Interviewer: Which surface of the target does the binder cover?

Designer: The target is a glycosyltransferase family 2 protein from Neisseria gonorrhoeae, possibly a single domain of it. A 79-residue minibinder pairs its third strand with one of the target's strands and covers the neighboring helices and loops. All structures and binding outcomes here are computed, and none is measured.

Interviewer: The target sequence is: MQPLVSVLICAYNVEKYFAQSLSAVVGQTWRNLDILIVDDGSTDGTPAIARRFQEQDGRIRIISNPRNLGFIASLNIGLDELAKSGGGGVIFWLILNKTPPPREYAKGVAR

The starting binder, our first parent sequence, is: MRYRLVEIVEDERRGVVVFVFEDEDTGTLIVNIAKTRSEETRRRAIELVRERAGDGEHSLDELFEMVQRLAVLVEEDRQ

Computed backbone of the complex, before any changes:
């Protein structure tokens, strides 16, 4: 019995890396995953890549922000959604922003 | 991409422990979060990650292996 692992992926304009990262996640031998993608209003091919992977893997859910709201906002949106669905006891959080915020992420998560 | 453990954040009030990994070249982060019901489980989670992460660099797959082990540890706490 594999415990559920929740995967939260915060993405903004990462079309160059996104498919590689998603492939690594969906290809894990640990199959019991809830994969939540929060697209922070990307203006490149990022949303199309997310949808392509979702069409091939039913474990993937996508939230699209109406515009770039920033890393902290996307994190909180993702964590709130995972809490509603009764996510597992662990979260693998992948941040694919080119210039992620430094220490403030720890404050957001710990709250 | 190669990730190093840069921070461990404990929140006893919310029952979580957070492990932050960073690829210094790109600034990309991977964060492993464990919901712990007890101080003992939190201590064991920290020991697990410190032992496996050390001061070395890790791939995304290696970090995912750490979260899988955390998932087992947390599930045992729920029992």
């Amino acid at each position: 019995m594999q415990p559920l692992v929740s995967v939260l992926i915060c993405a903004y304009n990462v079309e160059k890396y996104f498919a590689q990262s998603l492939s690594a996640v969906v290809g894990q031998t640990w199959r019991n995953l809830d994969i939540l993608i929060v697209d922070d209003g990307s203006t490149d091919g990022t949303p199309a890549i997310a949808r392509r992977f979702q069409e091939q893997d039913g474990r993937i859910r996508i939230i699209s922000n109406p515009r770039n709201l920033g890393f902290i906002a996307s994190l909180n949106i993702g964590l709130d959604e995972l809490a509603k669905s009764g996510g597992g006891g662990v979260i693998f959080w992948l941040i694919l922003n080119k210039t992620p915020p430094p220490r403030e992420y720890a404050k957001g998560v710990a709250r | 991409m190669r990730y190093r453990l840069v921070e461990i954040v404990e929140d006893e009030r919310r029952g979580v422990v957070v492990f932050v990994f960073e690829d210094e070249d790109t600034g990309t982060l991977i964060v492993n979060i464990a919901k712990t019901r007890s101080e003992e489980t939190r201590r064991r989670a920290i020991e697990l990650v410190r032992e496996r992460a050390g001061d070395g660099e890790h791939s995304l797959d290696e970090l995912f292996e750490m979260v899988q082990r955390l998932a087992v540890l947390v599930e045992e706490d729920r029992q």

What do the binder substitutions A34V and F64Y do?

Designer: Predicted affinity falls sharply. In the binder's second helix, F64 rests against target V7, Q28, L33 and F92. Tyrosine loses V7 and hydrogen bonds to the backbone of target W30, so its hydroxyl may suit this largely nonpolar pocket poorly. Binder position 34 hardly meets the target either way, but could share the blame.

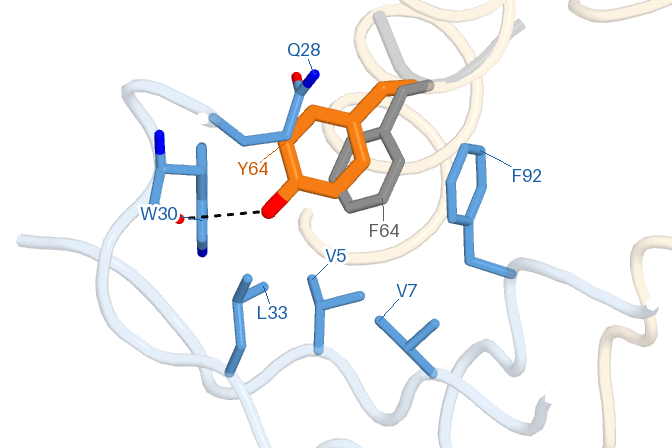
F64Y near target V7, Q28, W30 and F92, with the old side chain gray, the new one orange and target residues blue. In every panel, a dashed line is a polar contact in that particular model; the text follows the consensus of the predictions, so the two can differ.

Interviewer: What about G27L, V31M and V74P?

Designer: They are predicted to be damaging. Binder L27 reaches target L96, but M31 loses the third strand's backbone hydrogen bond to target W93, and P74 lets go of target G89 and V90. Weaker strand pairing or proline's tendency to disrupt helices could be responsible.

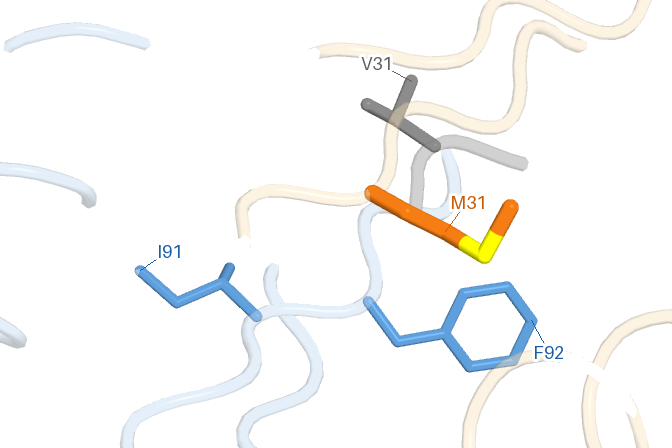
V31M beside target I91 and F92, with the old binder laid onto the new pose.

Interviewer: And K35F with V67T?

Designer: The pair is predicted to be tolerated, with no real gain, so the parent sequence stays. Binder F35 keeps the backbone bond to target G89 and adds contact with target I91. In the helix, T67 trades target V90 for V5 while retaining F92.

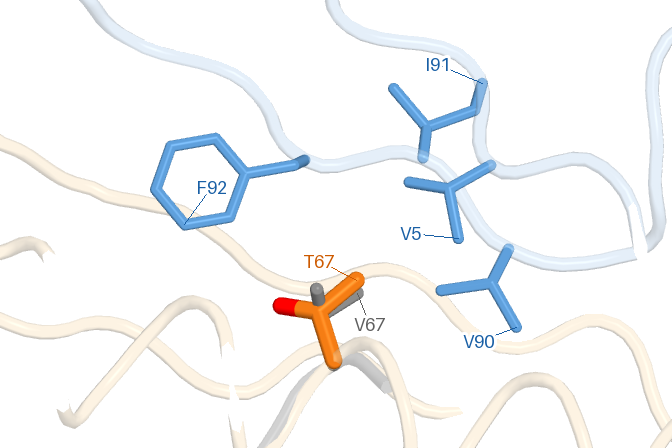
V67T among target V5, V90, I91 and F92.

Interviewer: How do V9Y, K35S and F64I fare?

Designer: They are predicted to be very damaging. Binder I64 reaches target V25 but loses V7 and L33, suggesting that a branched side chain cannot fill the space as the ring does. In the first strand, Y9 also gives up target A106, while binder S35 preserves the backbone pairing.

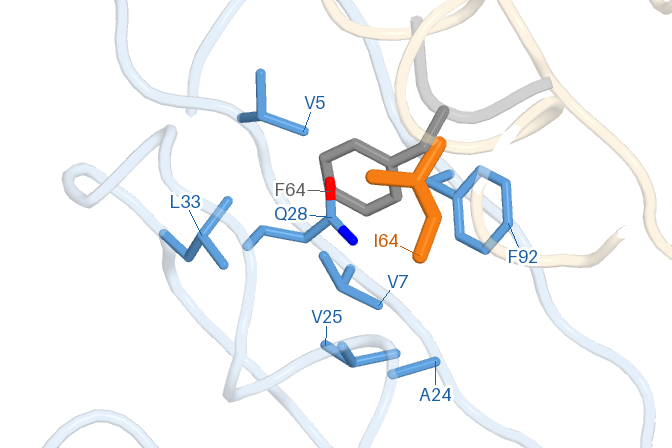
F64I with target V7, V25, Q28, L33 and F92.

Interviewer: What happens with L60I and Q68V?

Designer: Predicted affinity rises, and this design becomes the parent sequence. Both sit in the binder's second helix. Position 60 moves from target F92 and L94 to S21 and A24 on a target helix. Binder V68 keeps contact with target W30 but loses glutamine's hydrogen bond to target Q28. Compact hydrophobic side chains may fit these surfaces better, though neither substitution can be credited alone.

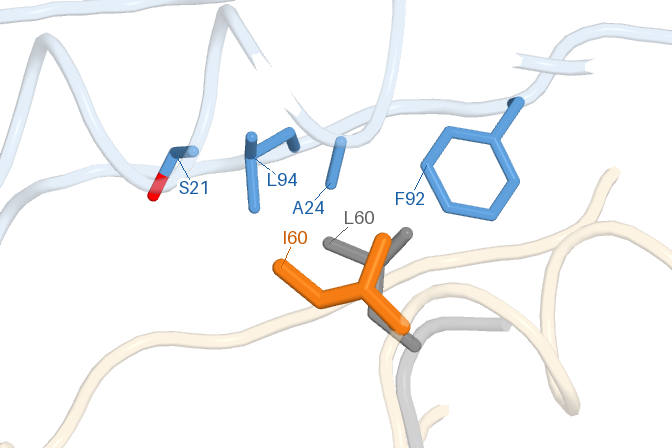
L60I with target S21, A24, F92 and L94.

Interviewer: On that parent sequence, what do T26E and F64Q do?

Designer: Predicted affinity falls steeply. Binder E26, in a loop, gains a salt bridge to target K98. Binder Q64 hydrogen bonds to target Q28 but abandons V5, V7, L33 and F92. The new polar interactions apparently cannot repay the lost hydrophobic packing.

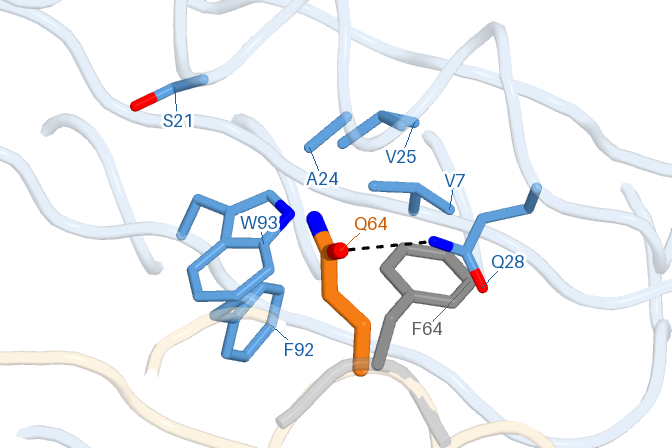
F64Q near target V7, Q28 and F92.

Interviewer: And G27A, F64S and L70E together?

Designer: That design is predicted to be severely damaging to binding, and the binder shifts on the target. Its small S64 contacts target A24 and W93, leaving the pocket phenylalanine fills, which is a likely cause. Binder A27 makes only glancing contact, and E70 loses leucine's light touch on target V90.

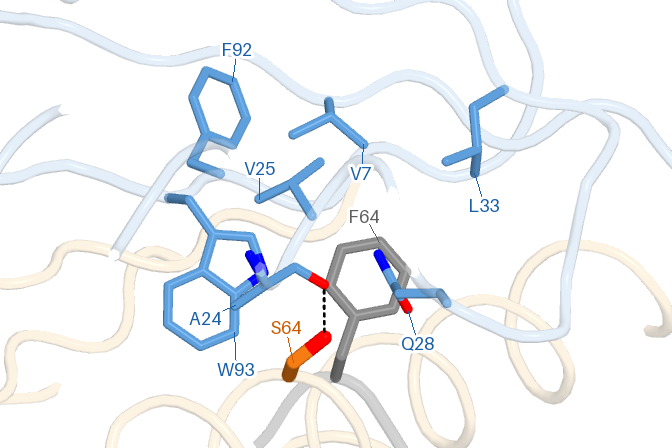
F64S with target V7, A24, F92 and W93.

Interviewer: What comes of E7D, A34V and L70G?

Designer: Predicted affinity falls a long way. The shorter D7 in the binder's first strand loses a salt bridge to target R103. Binder positions 34 and 70 lose only marginal contacts, although glycine at 70 may also destabilize the helix.

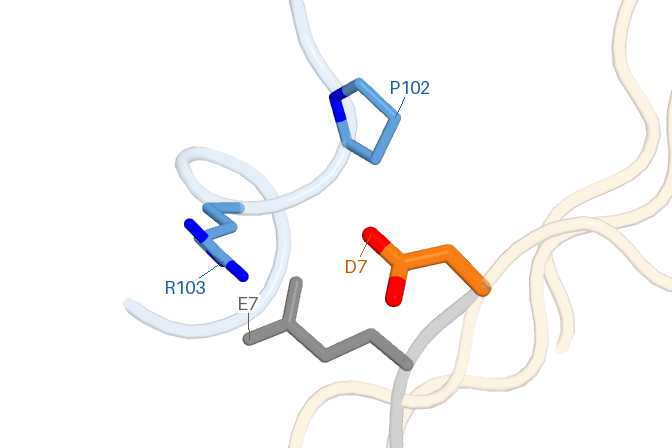
E7D beside target P102 and R103.

Interviewer: How about V16F with A71L?

Designer: These are predicted to be strongly damaging. In the second strand, F16 loses valine's contact with target A110, while binder L71 leaves target V90 for P3 and W30. Binder I33 also comes off target I91, so the added bulk may disturb how the binder sits.

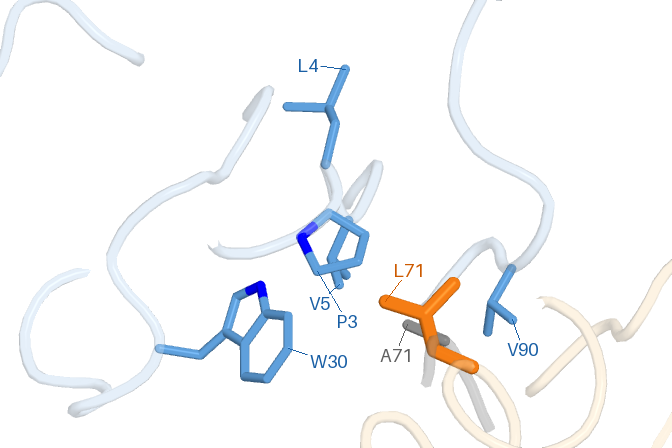
A71L among target P3, W30 and V90.

Interviewer: What do G27N and V72W change?

Designer: Predicted affinity holds about level, and neither is carried forward. Binder N27 only brushes the target loop from N97 to P100. Tryptophan at helix position 72 lies against target Q2, P3 and W30, where valine scarcely reaches, yet the extra contact brings no evident benefit.

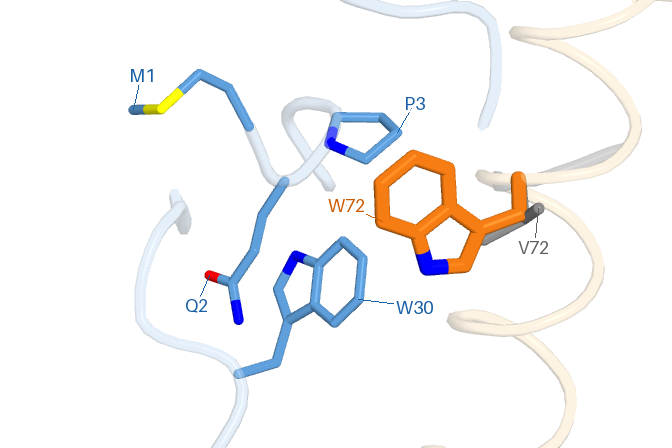
V72W next to target M1, Q2, P3 and W30.

Interviewer: And L29M with L63Y?

Designer: Predicted affinity falls heavily. Binder M29 keeps leucine's backbone bond to target I95 and its contacts with target I95, P100 and P101. That points toward helix residue Y63, which largely loses contact with target F92. Its larger, more polar ring may crowd its neighbors.

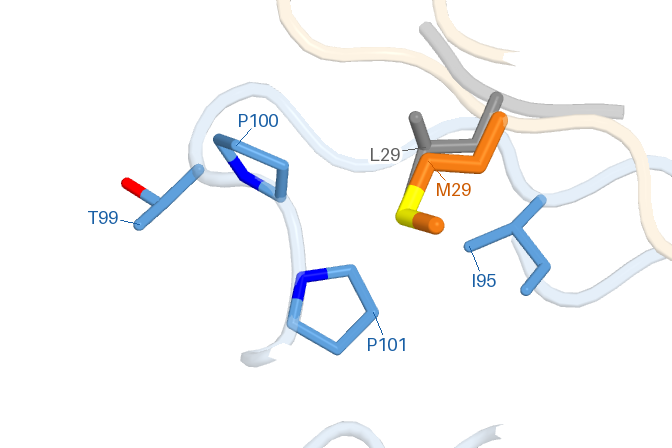
L29M with target I95, T99, P100 and P101.

Interviewer: What is the outcome for V18F and T28V?

Designer: They are predicted to be tolerated, leaving the parent sequence as it is. Binder V28 rests on target L96 just as threonine does, so the hydroxyl seems dispensable. In the second strand, F18 gains packing against target A106 and V109, while binder V16 loses target A110.

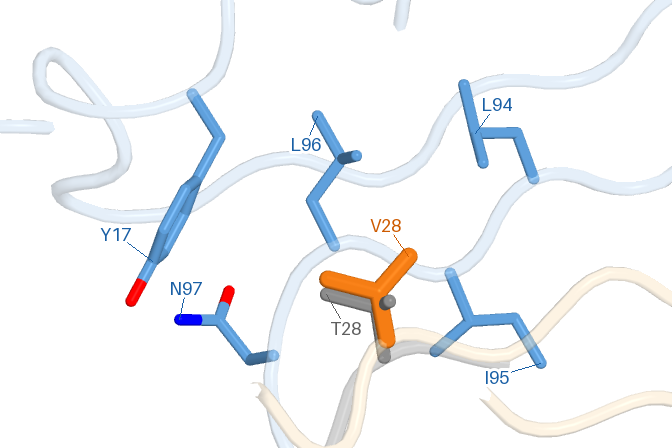
T28V near target Y17, L94 and L96.

Interviewer: What about T26Y, L29I and L63Y?

Designer: This combination is predicted to be highly damaging. Binder Y26 settles against target Y17, but binder I29 loses the backbone bond to target I95 and contacts L94 instead. Binder Y63 again only grazes target F92. Its recurrence makes it a suspect, though broken strand pairing may contribute.

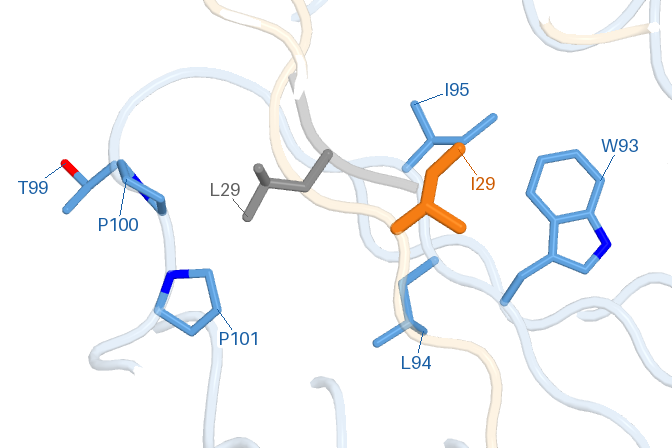
L29I beside target L94, I95, P100 and P101.

Interviewer: How do L29A, N32P and K35H turn out?

Designer: They are predicted to be advantageous, and all three third-strand substitutions enter the parent sequence. Binder A29 gives up target P100 and P101 but stays paired with I95. Binder H35 keeps its pairing with target G89 and adds another hydrogen bond to that backbone. Binder position 32 makes little contact before or after, though proline might stiffen the strand. Elsewhere, binder D11, R14 and V18 gain contacts at target V109 and A110. The individual contributions cannot be separated.

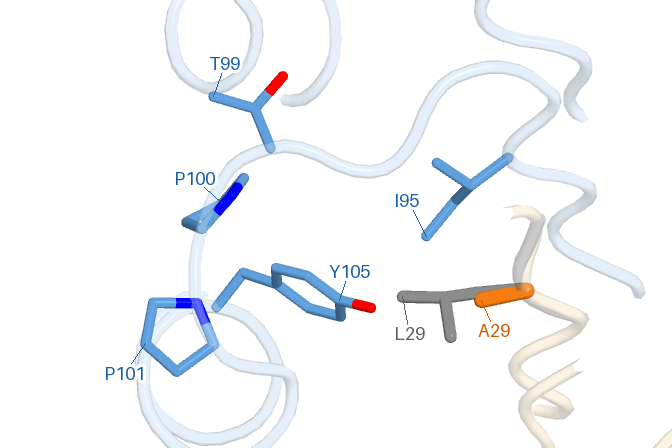
L29A with target I95, P100, P101 and Y105.

Interviewer: From there, what do E7Q, V31A and A34K do?

Designer: Predicted affinity falls markedly, and the binder changes position. Its A31 still touches target W93 but loses the backbone bond, and the bond from binder A29 to target I95 goes too, suggesting that the paired strands peel apart. Binder Q7 leaves target R103, and binder K34, like alanine, hardly engages the target.

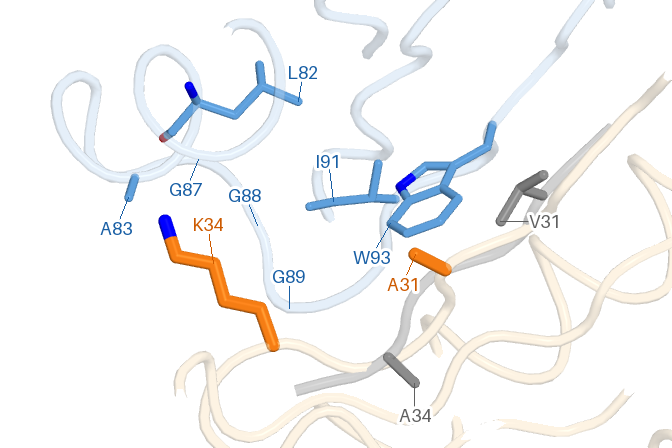
V31A and A34K near target G89, I91 and W93, with the old binder laid onto the new pose.

Interviewer: And E7Q with V16M and P32L?

Designer: The set is predicted to be tolerated, and the parent sequence is unchanged. Binder Q7 exchanges packing on target R103 for a hydrogen bond to its backbone. Binder M16 and L32 turn faint contacts into packing on target V109 and F92, respectively, while binder I33 loses target W93. This suggests that E7Q alone does not explain the previous fall.

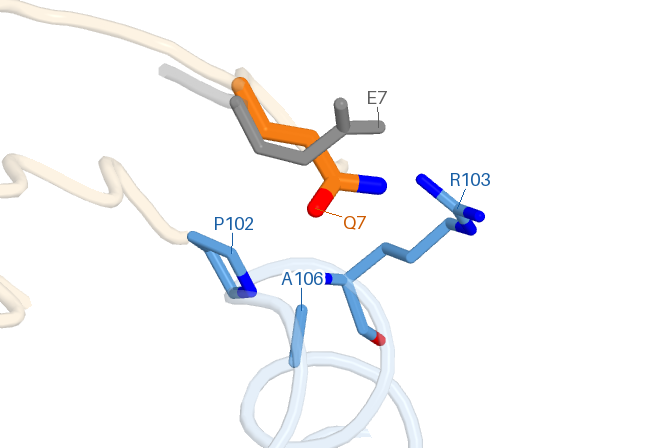
E7Q beside target P102, R103 and A106.

Interviewer: Which design is best overall?

Designer: The one carrying L29A, N32P, K35H, L60I and Q68V. Its predicted affinity is far above the starting binder's, and its interface is modelled with confidence.

Its sequence is: MRYRLVEIVEDERRGVVVFVFEDEDTGTAIVPIAHTRSEETRRRAIELVRERAGDGEHSIDELFEMVVRLAVLVEEDRQ

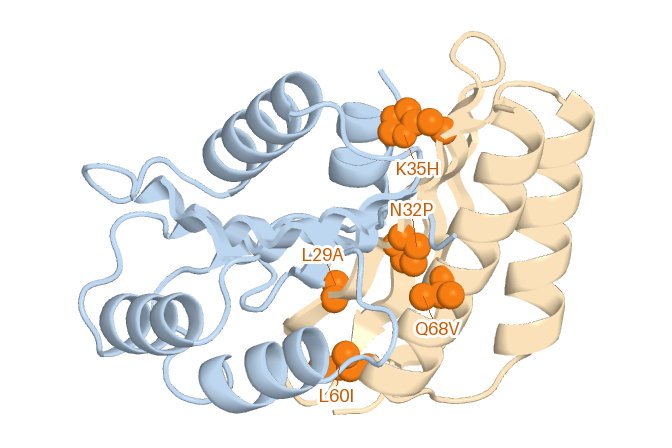
The final complex, with the target pale blue, the binder pale orange and side chains that differ from the start as orange spheres.

Interviewer: What does this target want from a binder?

Designer: The predictions favor an unbroken strand pairing, with binder positions 29, 31, 33 and 35 bonded to the backbones of target I95, W93, I91 and G89. On the binder, alanine suffices at 29, valine at 31 and isoleucine at 33 supply hydrophobic packing, and 35 accepts several side chains, with histidine adding a hydrogen bond.

In the second helix, they favor phenylalanine at 64, set against target V7, L33 and F92, with isoleucine at 60 and valine at 68 as a pair. On the other flank, binder D11, R14 and V18 cover the target stretch from A106 to R111.

The predictions argue against replacing binder F64 or V31, and more tentatively against tyrosine at 63, larger residues at 34 or 71, replacing L70, or proline at 74. Each of those comes with other substitutions, so the blame is inferred. Extra contacts at the rim seem to offer little, and do not make up for an emptied pocket or an unpaired strand.